# Side-chain swaps in a nanobody against an HxlR family regulator

The target was an HxlR family transcriptional regulator protein: MSAVLNLKSKPAPGIRREIDLGSLDFSNCPVRDMMQQIGGKWSTLLLEALAARPYRFGELRRKIPDISQRMLTQTLRDLQREGYIEREVFPTKPPSVEYRVTELGRSLYATLALLLNWAEANHDAVRDARARFDTAEG

The starting nanobody, numbered sequentially along its chain, was: EVQLVESGGGLVQPGRSLTLSCAASGFTFSDAIMGWYRQAPGKQRELVAAILDDVTLYADSVKGRFTISRDNAKNSIYLQMNSLRPEDTALYYCARLKRWLSGEDTVWGQGTQVTVSS

This is the structural model for those sequences.
């Protein structure tokens, strides 16, 4: 089963047989951080919105009316911290702020969108497999 | 009204190639998730390939043999099918795939038949 996710994200290029794998610090693993980020309910919806065009904070709240202000603020900060979006301040009067997807964030969104469509296309197969397993376990 | 019109199907010998085309209208094509499904007799419709921007996905059964591509200027997607096998015989459907924020459901074309036999 090929995953929709682009699992070809390269392992760190410098990992070699000489490296002591017991000394590696997995607390800074980019794959683990990405999995935690994309597992959030709001991250995918925000990336979908921002992939279409830049938005201001209030516009995003209106686009996703179920998100609280606290959750929107935190999710945007998390996405910005990971480099998937950027925040731009314009010197207007008053200053205006827009959020926009980065090239990296757009690439992540495209991958996520295909994953969601894979999941929908295979939902019955996954449910059937779970039923067979549950019957065998008994 | 969303319209998807497939073409390029036909009868071919195993090992040969075929290119399917799909012309789309009635929606903003450049940001759409597009794909190809197929349905063999007696089987469920299955996803063959999908594309958004330059990111692609393929079913394992067609990896390395099929290539999906898109041309936003022509509002079209294509499926280049190489090294065709009898098990590739199916009705092939173009689709505009689902987007979750917008609530757009999958839309299907009418299909084009591909038959691979000696």
């Amino acid at each position: 089963m090929s995953a929709v996710l682009n699992l070809k994200s390269k392992p760190a290029p410098g990992i070699r047989r000489e490296i002591d794998l017991g000394s590696l610090d997995f607390s800074n693993c980019p794959v683990r951080d990405m999995m935690q980020q994309i597992g959030g309910k709001w991250s995918t919806l925000l990336l979908e919105a921002l992939a279409a065009r830049p938005y201001r904070f209030g516009e995003l709240r209106r686009k996703i009316p179920d998100i609280s202000q606290r959750m929107l603020t935190q999710t945007l900060r998390d996405l910005q911290r990971e480099g998937y979006i950027e925040r731009e301040v314009f010197p207007t009067k008053p200053p205006s702020v827009e959020y926009r997807v980065t090239e990296l964030g757009r690439s992540l969104y495209a991958t996520l969108a295909l994953l969601l469509n894979w999941a929908e296309a295979n939902h019955d197969a996954v449910r059937d497999a779970r039923a067979r397993f549950d019957t065998a376990e008994g | 009204e969303v319209q998807l019109v497939e073409s390029g199907g036909g009868l071919v010998q195993p090992g040969r190639s075929l290119t399917l085309s799909c012309a789309a209208s009635g929606f903003t094509f450049s940001d759409a998730i597009m794909g190809w499904y197929r349905q063999a007799p007696g089987k469920q419709r299955e996803l063959v390939a999908a594309i958004l921007d330059d990111v692609t996905l393929y079913a394992d059964s067609v990896k390395g043999r099929f290539t999906i591509s898109r041309d936003n200027a022509k509002n079209s997607i294509y499926l280049q099918m190489n090294s065709l096998r009898p098990e590739d015989t199916a009705l092939y459907y173009c689709a505009r795939l689902k987007r979750w924020l917008s609530g757009e459901d999958t839309v299907w074309g009418q299909g084009t038949q591909v038959t691979v036999s000696s």

Every structure and every effect on binding described here came from computational prediction, not from laboratory measurement.

## Round 1: Asp53Gln/Arg99His

With Asp53Gln/Arg99His, engagement with the target likely faded. In the starting design, our first template, Asp53 in the binder's CDR2 loop formed a salt bridge with target Arg106, and Arg99 in CDR3 formed another with target Glu48. Both swaps gave up a full charge, but the variant could not be placed reliably on the target, and neither swap could be blamed alone.

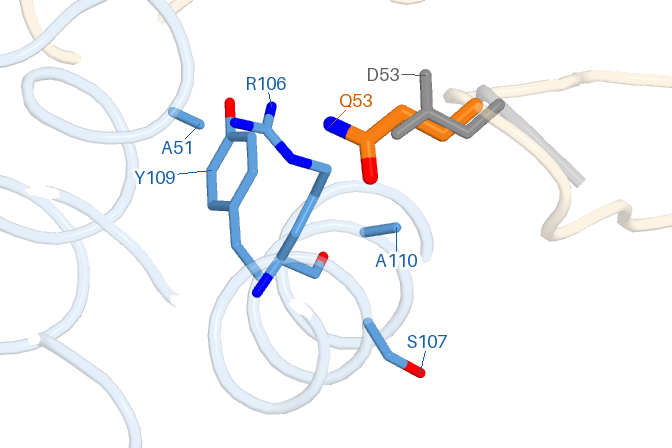
Asp53Gln beside target Arg106, Tyr109 and Ala110, with the old side chain gray, the new one orange and target residues blue. Dashes in these pictures mark polar contacts in a single prediction; the discussion ignores those that don't recur across predictions.

## Round 2: Asp53Ile

Asp53Ile was predicted to be an affinity-reducing change. Isoleucine offered a branched hydrocarbon where aspartate had paired with target Arg106. No dependable pose emerged, so we can only infer that the salt bridge was lost without adequate compensation.

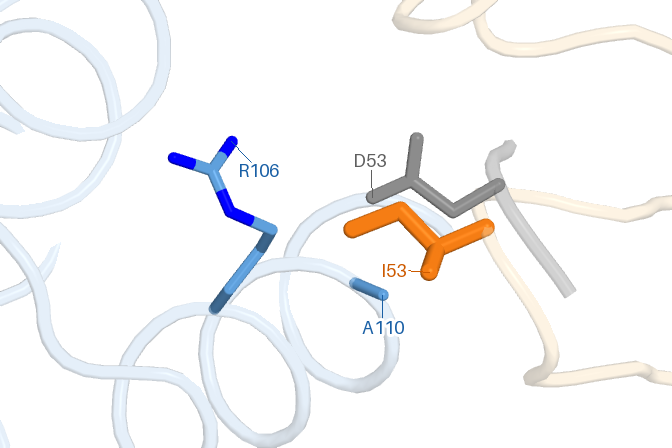
Asp53Ile with target Arg106 and Ala110.

## Round 3: Leu57Lys/Leu101Arg

Under Leu57Lys/Leu101Arg, predicted binding was impaired. Binder Leu57 in CDR2 had rested on target Leu114 and Trp118, while Leu101 in CDR3 nestled among target Leu45, Glu48, Ala49, Lys63 and Ile64. The new arrangement was uncertain, but a positive charge plausibly suited one or both of these largely nonpolar surfaces poorly.

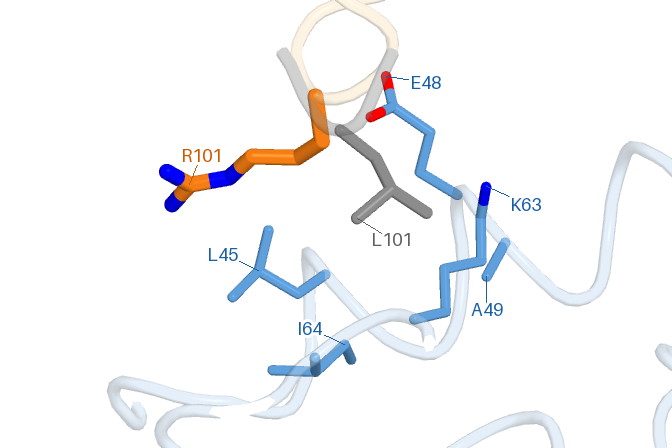
Leu101Arg among target Leu45, Glu48, Ala49, Lys63 and Ile64.

## Round 4: Arg99Lys

There was reason to expect that Arg99Lys made binding stronger. The binder's arginine had formed a salt bridge with target Glu48, whereas lysine simply lay against that residue. A slimmer side chain of the same charge may have fitted more easily, though the contacts alone did not explain the gain. This variant became the template.

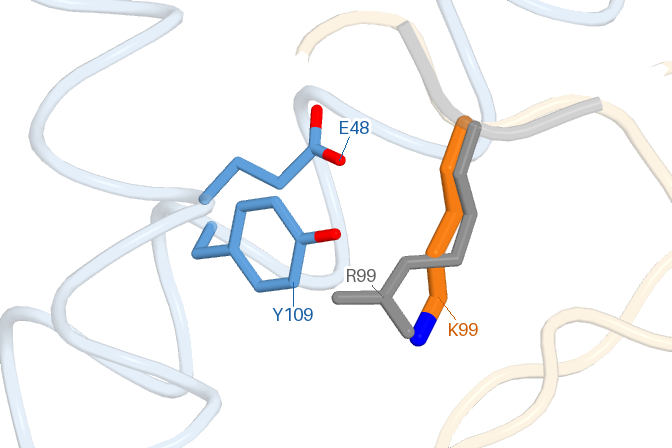
Arg99Lys near target Glu48 and Tyr109.

## Round 5: Ile33Met/Ala50Met

Set against the template, Ile33Met/Ala50Met was judged far worse in predicted binding. Binder Ile33 in CDR1 had leaned on target Ala113, and Ala50 in CDR2 had just grazed target Leu114. Longer side chains may have crowded this target helix, but there was no trustworthy pose to confirm it.

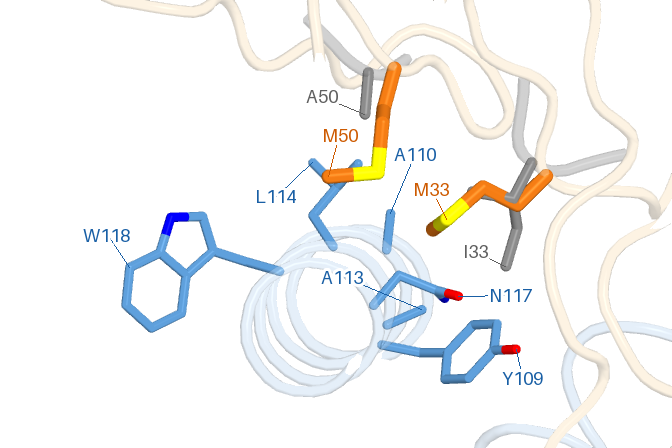
Ile33Met/Ala50Met with target residues including Ala113, Leu114 and Asn117.

## Round 6: Lys98His/Leu101His

With Lys98His/Leu101His, engagement likely fell sharply. In the binder's CDR3, Lys98 had made a salt bridge with target Glu120 and a backbone hydrogen bond to target Asn117, while Leu101 covered the patch around target Leu45. Histidine, a mostly neutral polar ring, probably stood in poorly for the charge, the aliphatic packing or both. The variant's position remained unresolved.

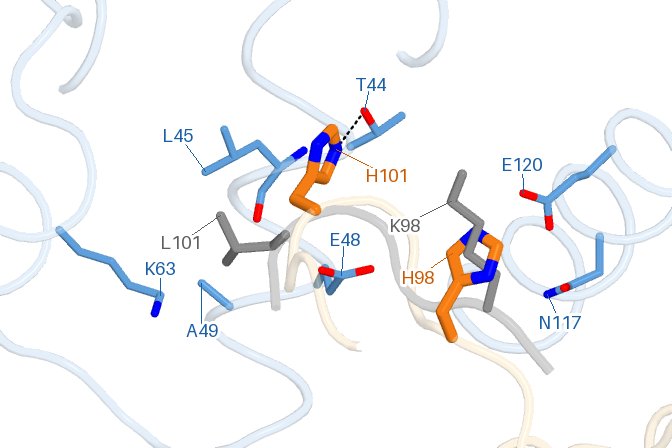
Lys98His/Leu101His with target residues including Leu45, Glu48, Asn117 and Glu120.

## Round 7: Leu52Ala

Leu52Ala lowered the computed affinity. Leu52 in the binder's CDR2 had pressed against target Tyr109 and Ala110; alanine instead met Ala110 and Leu114 as the binder shifted. Binder Asp53 also lost its salt bridge to target Arg106, suggesting that leucine's bulk had helped to position the loop.

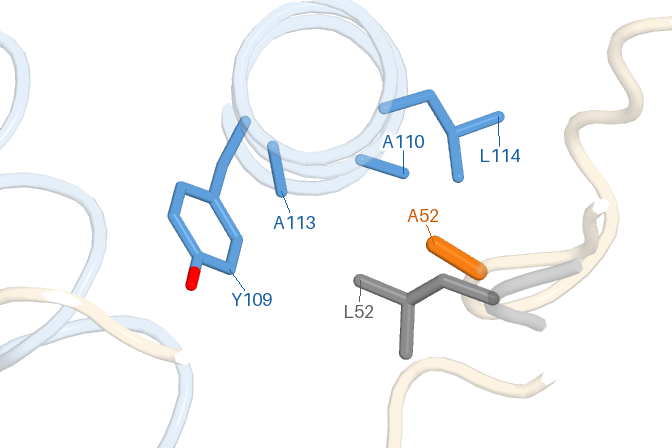
Leu52Ala facing target Tyr109, Ala110, Ala113 and Leu114.

## Round 8: Lys99Asn

Modelled binding under Lys99Asn was severely impaired. The binder's lysine had lain along target Glu48, and the asparagine variant found no convincing placement. Since arginine and lysine had both reached that glutamate, length, positive charge or both probably mattered here.

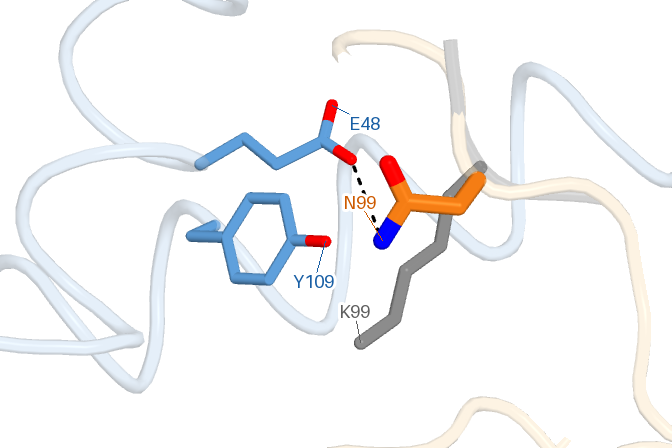
Lys99Asn near target Glu48 and Tyr109.

## Round 9: Asp53Tyr/Tyr58Arg

Asp53Tyr/Tyr58Arg was expected to make binding stronger. Binder position 53 traded its salt bridge for an aromatic ring spread over target Arg106, Tyr109 and Ala110. Further along CDR2, Tyr58 had lacked a steady partner, whereas Arg58 packed against target Glu18 and paired with its negative charge.

More of that target loop joined in: binder Asp54 and Thr56 gained backbone-to-backbone hydrogen bonds with target Arg17, and binder Val55 reached target Ile19. The credit could not be divided between the swaps, and both entered the template.

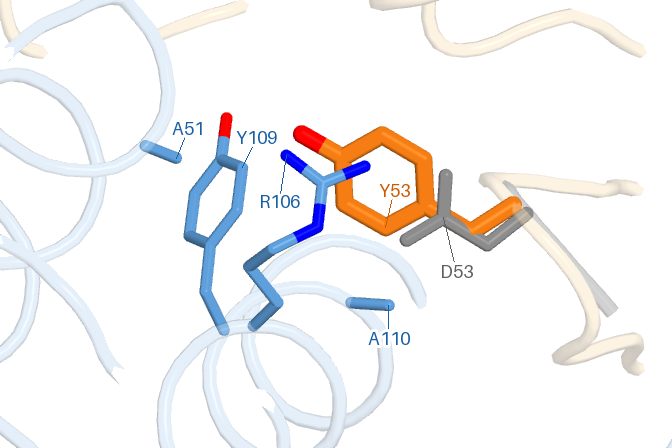
Asp53Tyr with target Ala51, Arg106, Tyr109 and Ala110, the old binder laid onto the new pose.

## Round 10: Tyr53Glu

Compared with the new template, Tyr53Glu was predicted to bind worse. Glutamate restored a salt bridge to target Arg106 but gave up the ring's contacts with target Tyr109 and Ala110. Binder Leu52 gained packing on target Leu114, apparently without making up the difference. In this setting, broad coverage at position 53 seemed worth more than a charge pair.

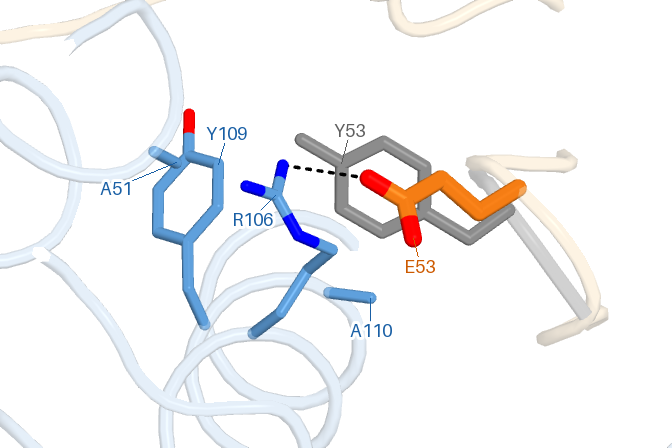
Tyr53Glu beside target Ala51, Arg106, Tyr109 and Ala110.

## Round 11: Ile33Phe

The Ile33Phe variant's hold on the target likely weakened greatly. Binder Ile33 had sat against target Ala113, and with phenylalanine the complex could not be modelled with confidence. A rigid ring may have been too large for the space beside the helix, a reading consistent with the earlier methionine pair.

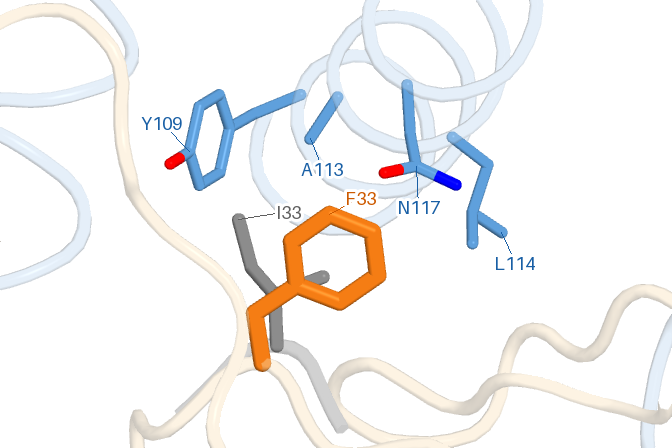
Ile33Phe facing target Tyr109, Ala113, Leu114 and Asn117.

## Round 12: Leu101Asn

Leu101Asn came out as a strongly affinity-reducing change in the prediction. Asparagine is close to leucine in size, but it offered a polar amide where the binder had covered target Leu45, Ala49 and Ile64. No reliable pose resulted. Unlike the arginine and histidine rounds, this one isolated position 101 and pointed to a need for nonpolar packing.

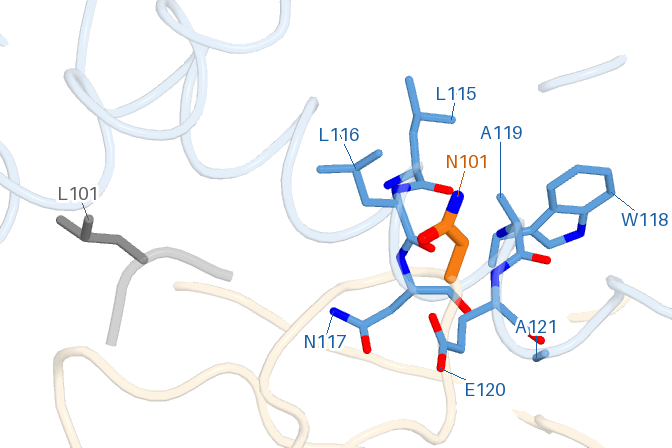
Leu101Asn laid onto the earlier design's pose, with target Leu115 through Ala121 drawn.

## Round 13: Tyr53Trp/Leu57Gly

Under Tyr53Trp/Leu57Gly, predicted binding was roughly preserved. Tryptophan kept tyrosine's partners and added target Ala51. Glycine, however, only brushed target Leu21, Gly22 and Leu114, where leucine had packed against Ile19, Leu114 and Trp118.

The binder shifted, losing its backbone hydrogen bonds to target Arg17 and the contact between its Val55 and target Ile19. Gains and losses may have cancelled, and the template stayed as it was.

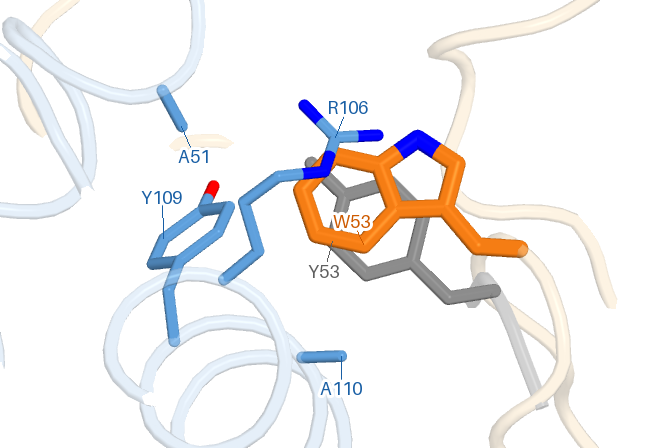
Tyr53Trp beside target Ala51, Arg106, Tyr109 and Ala110.

## Round 14: Trp100Met/Thr106Ile

There were grounds to expect stronger binding from Trp100Met/Thr106Ile. In the binder's CDR3, Trp100 had rested on target Leu116 and Asn117. The flexible methionine reached target Thr44, Leu45, Glu48 and Leu116, and kept the backbone hydrogen bond to Glu48. Binder position 106 had no steady contact before or after, though an indirect contribution remained possible.

Elsewhere, binder Lys98 gained packing against target Glu120, while binder Ile33, Leu101 and Ser102 lost contacts with target Ala113, Lys63 and Glu48, respectively. A better-seated loop may have outweighed those losses. Both swaps joined the template.

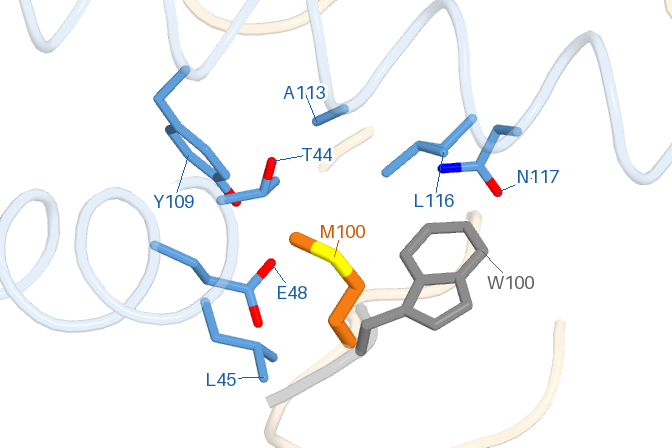
Trp100Met among target residues including Thr44, Leu45, Glu48, Leu116 and Asn117.

## Round 15: Leu52Lys

Weighed against that template, Leu52Lys was far worse in computed binding. Lysine touched the same target residues as leucine, namely Tyr109, Ala110 and Leu114, so the likely cost was burying a charge on a nonpolar surface. Binder Tyr53 also lost its packing on target Tyr109, and binder Met100 its packing on target Glu48. Contacts regained by binder Ile33 and Leu101 did not appear to compensate.

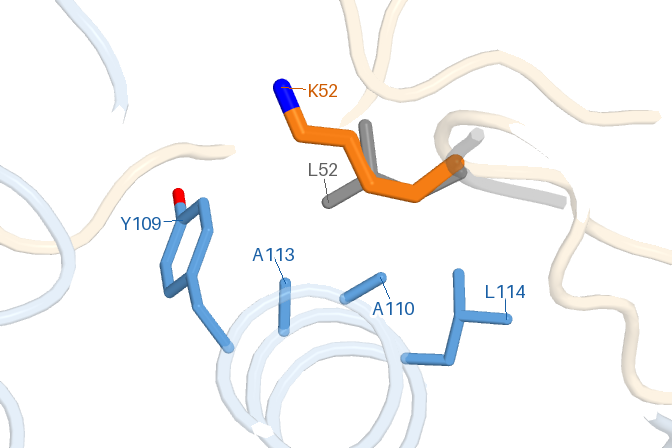
Leu52Lys facing target Tyr109, Ala110, Ala113 and Leu114.

## Round 16: Ala50Phe/Val55Tyr

With Ala50Phe/Val55Tyr, engagement likely dropped steeply. Phenylalanine pressed on target Leu114, which alanine had only skimmed. Tyrosine kept valine's contacts with target Ile19 and Ala110, left Leu114, and added Arg17 and Ser107.

Despite some gains elsewhere, binder Leu47, Tyr53 and Leu57 came away from target Ala121, Ala110 and Trp118, respectively. One or both of the new CDR2 rings may have wedged the surfaces apart.

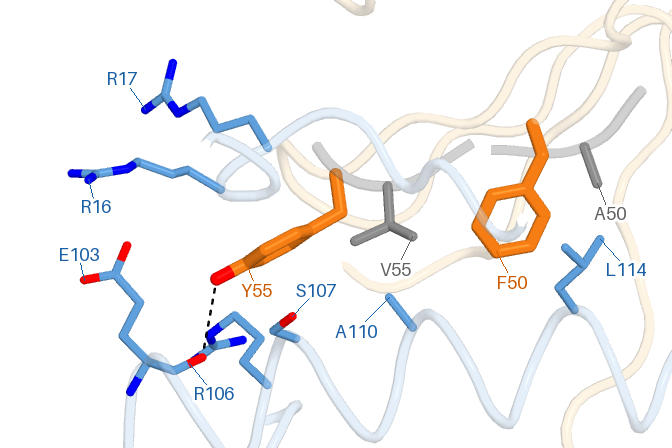
Ala50Phe/Val55Tyr with target residues including Arg17, Ser107, Ala110 and Leu114.

## Round 17: Val55Asp

Val55Asp was modelled as reducing affinity. Binder Val55 had spanned Ile19 in the target's loop and Ala110 and Leu114 in its helix. Aspartate kept Ala110 and made a hydrogen bond to target Thr111, which apparently did not repay the lost hydrophobic packing.

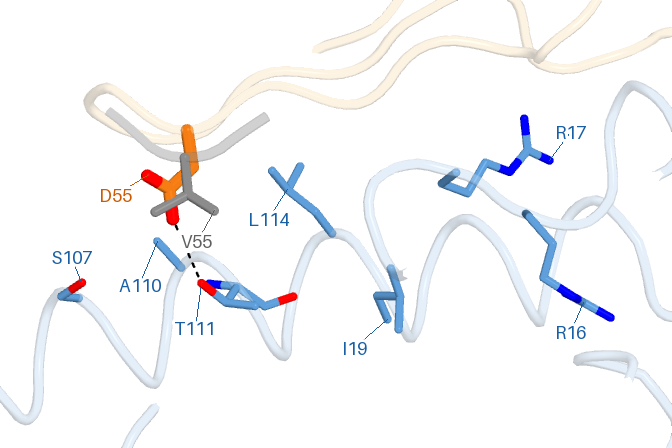
Val55Asp with target residues including Ile19, Ala110, Thr111 and Leu114.

## Round 18: Leu52Phe/Arg58Tyr

Predicted binding under Leu52Phe/Arg58Tyr was heavily impaired. Phenylalanine kept leucine's partners and added target Ala113, but returning binder position 58 to tyrosine removed the salt bridge with target Glu18. Binder Tyr37 and Met100 also lost packing on target Ala121 and Glu48, respectively. The missing charge pair, the added bulk or both could have been responsible, and neither swap was kept.

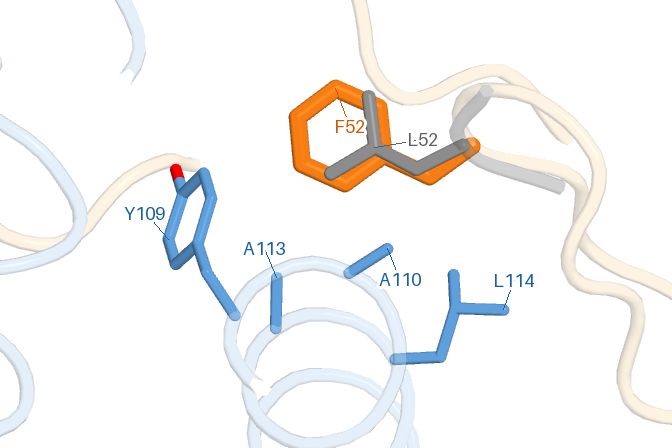
Leu52Phe facing target Tyr109, Ala110, Ala113 and Leu114.

## Asp53Tyr/Tyr58Arg/Arg99Lys/Trp100Met/Thr106Ile

The best design overall was the template from round 14: EVQLVESGGGLVQPGRSLTLSCAASGFTFSDAIMGWYRQAPGKQRELVAAILYDVTLRADSVKGRFTISRDNAKNSIYLQMNSLRPEDTALYYCARLKKMLSGEDIVWGQGTQVTVSS

It was predicted to bind far better than the starting nanobody, with moderate confidence in the modelled interface.

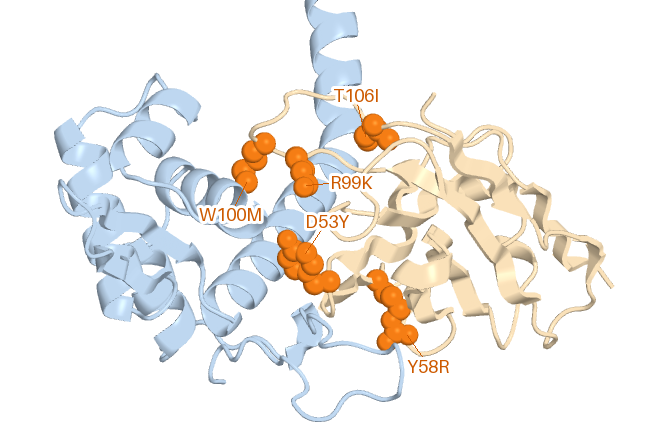
The whole final complex, with the target pale blue, the binder pale orange and side chains that differ from the start as orange spheres.

So what did this target want from a binder? In CDR2, the predictions favored medium-sized nonpolar side chains, Leu52, Val55 and Leu57, against the target's helical face from Tyr109 to Trp118. They favored an aromatic ring at binder position 53, over target Arg106 and Tyr109, together with Arg58 opposite target Glu18. Binder Asp54 and Thr56 held the target's loop through backbone hydrogen bonds, while the binder's framework residues Tyr37 and Leu47 covered target Ala121.

In CDR3, the favored combination was Lys98 paired with target Glu120, a long positive side chain at 99, preferably lysine, against target Glu48, and nonpolar Met100 and Leu101 around target Leu45. The methionine, though, was only ever tried alongside binder Ile106.

The predictions argued against charge at binder positions 52 and 55, against trimming 52 to alanine, and against a short polar side chain at 99 or 101. They also disfavored a large ring at 33 and, less certainly because the swaps came in pairs, extra bulk at 50, 52 and 55. Finally, they did not reward a new salt bridge or hydrogen bond when it came at the cost of broad packing at 53 or 55.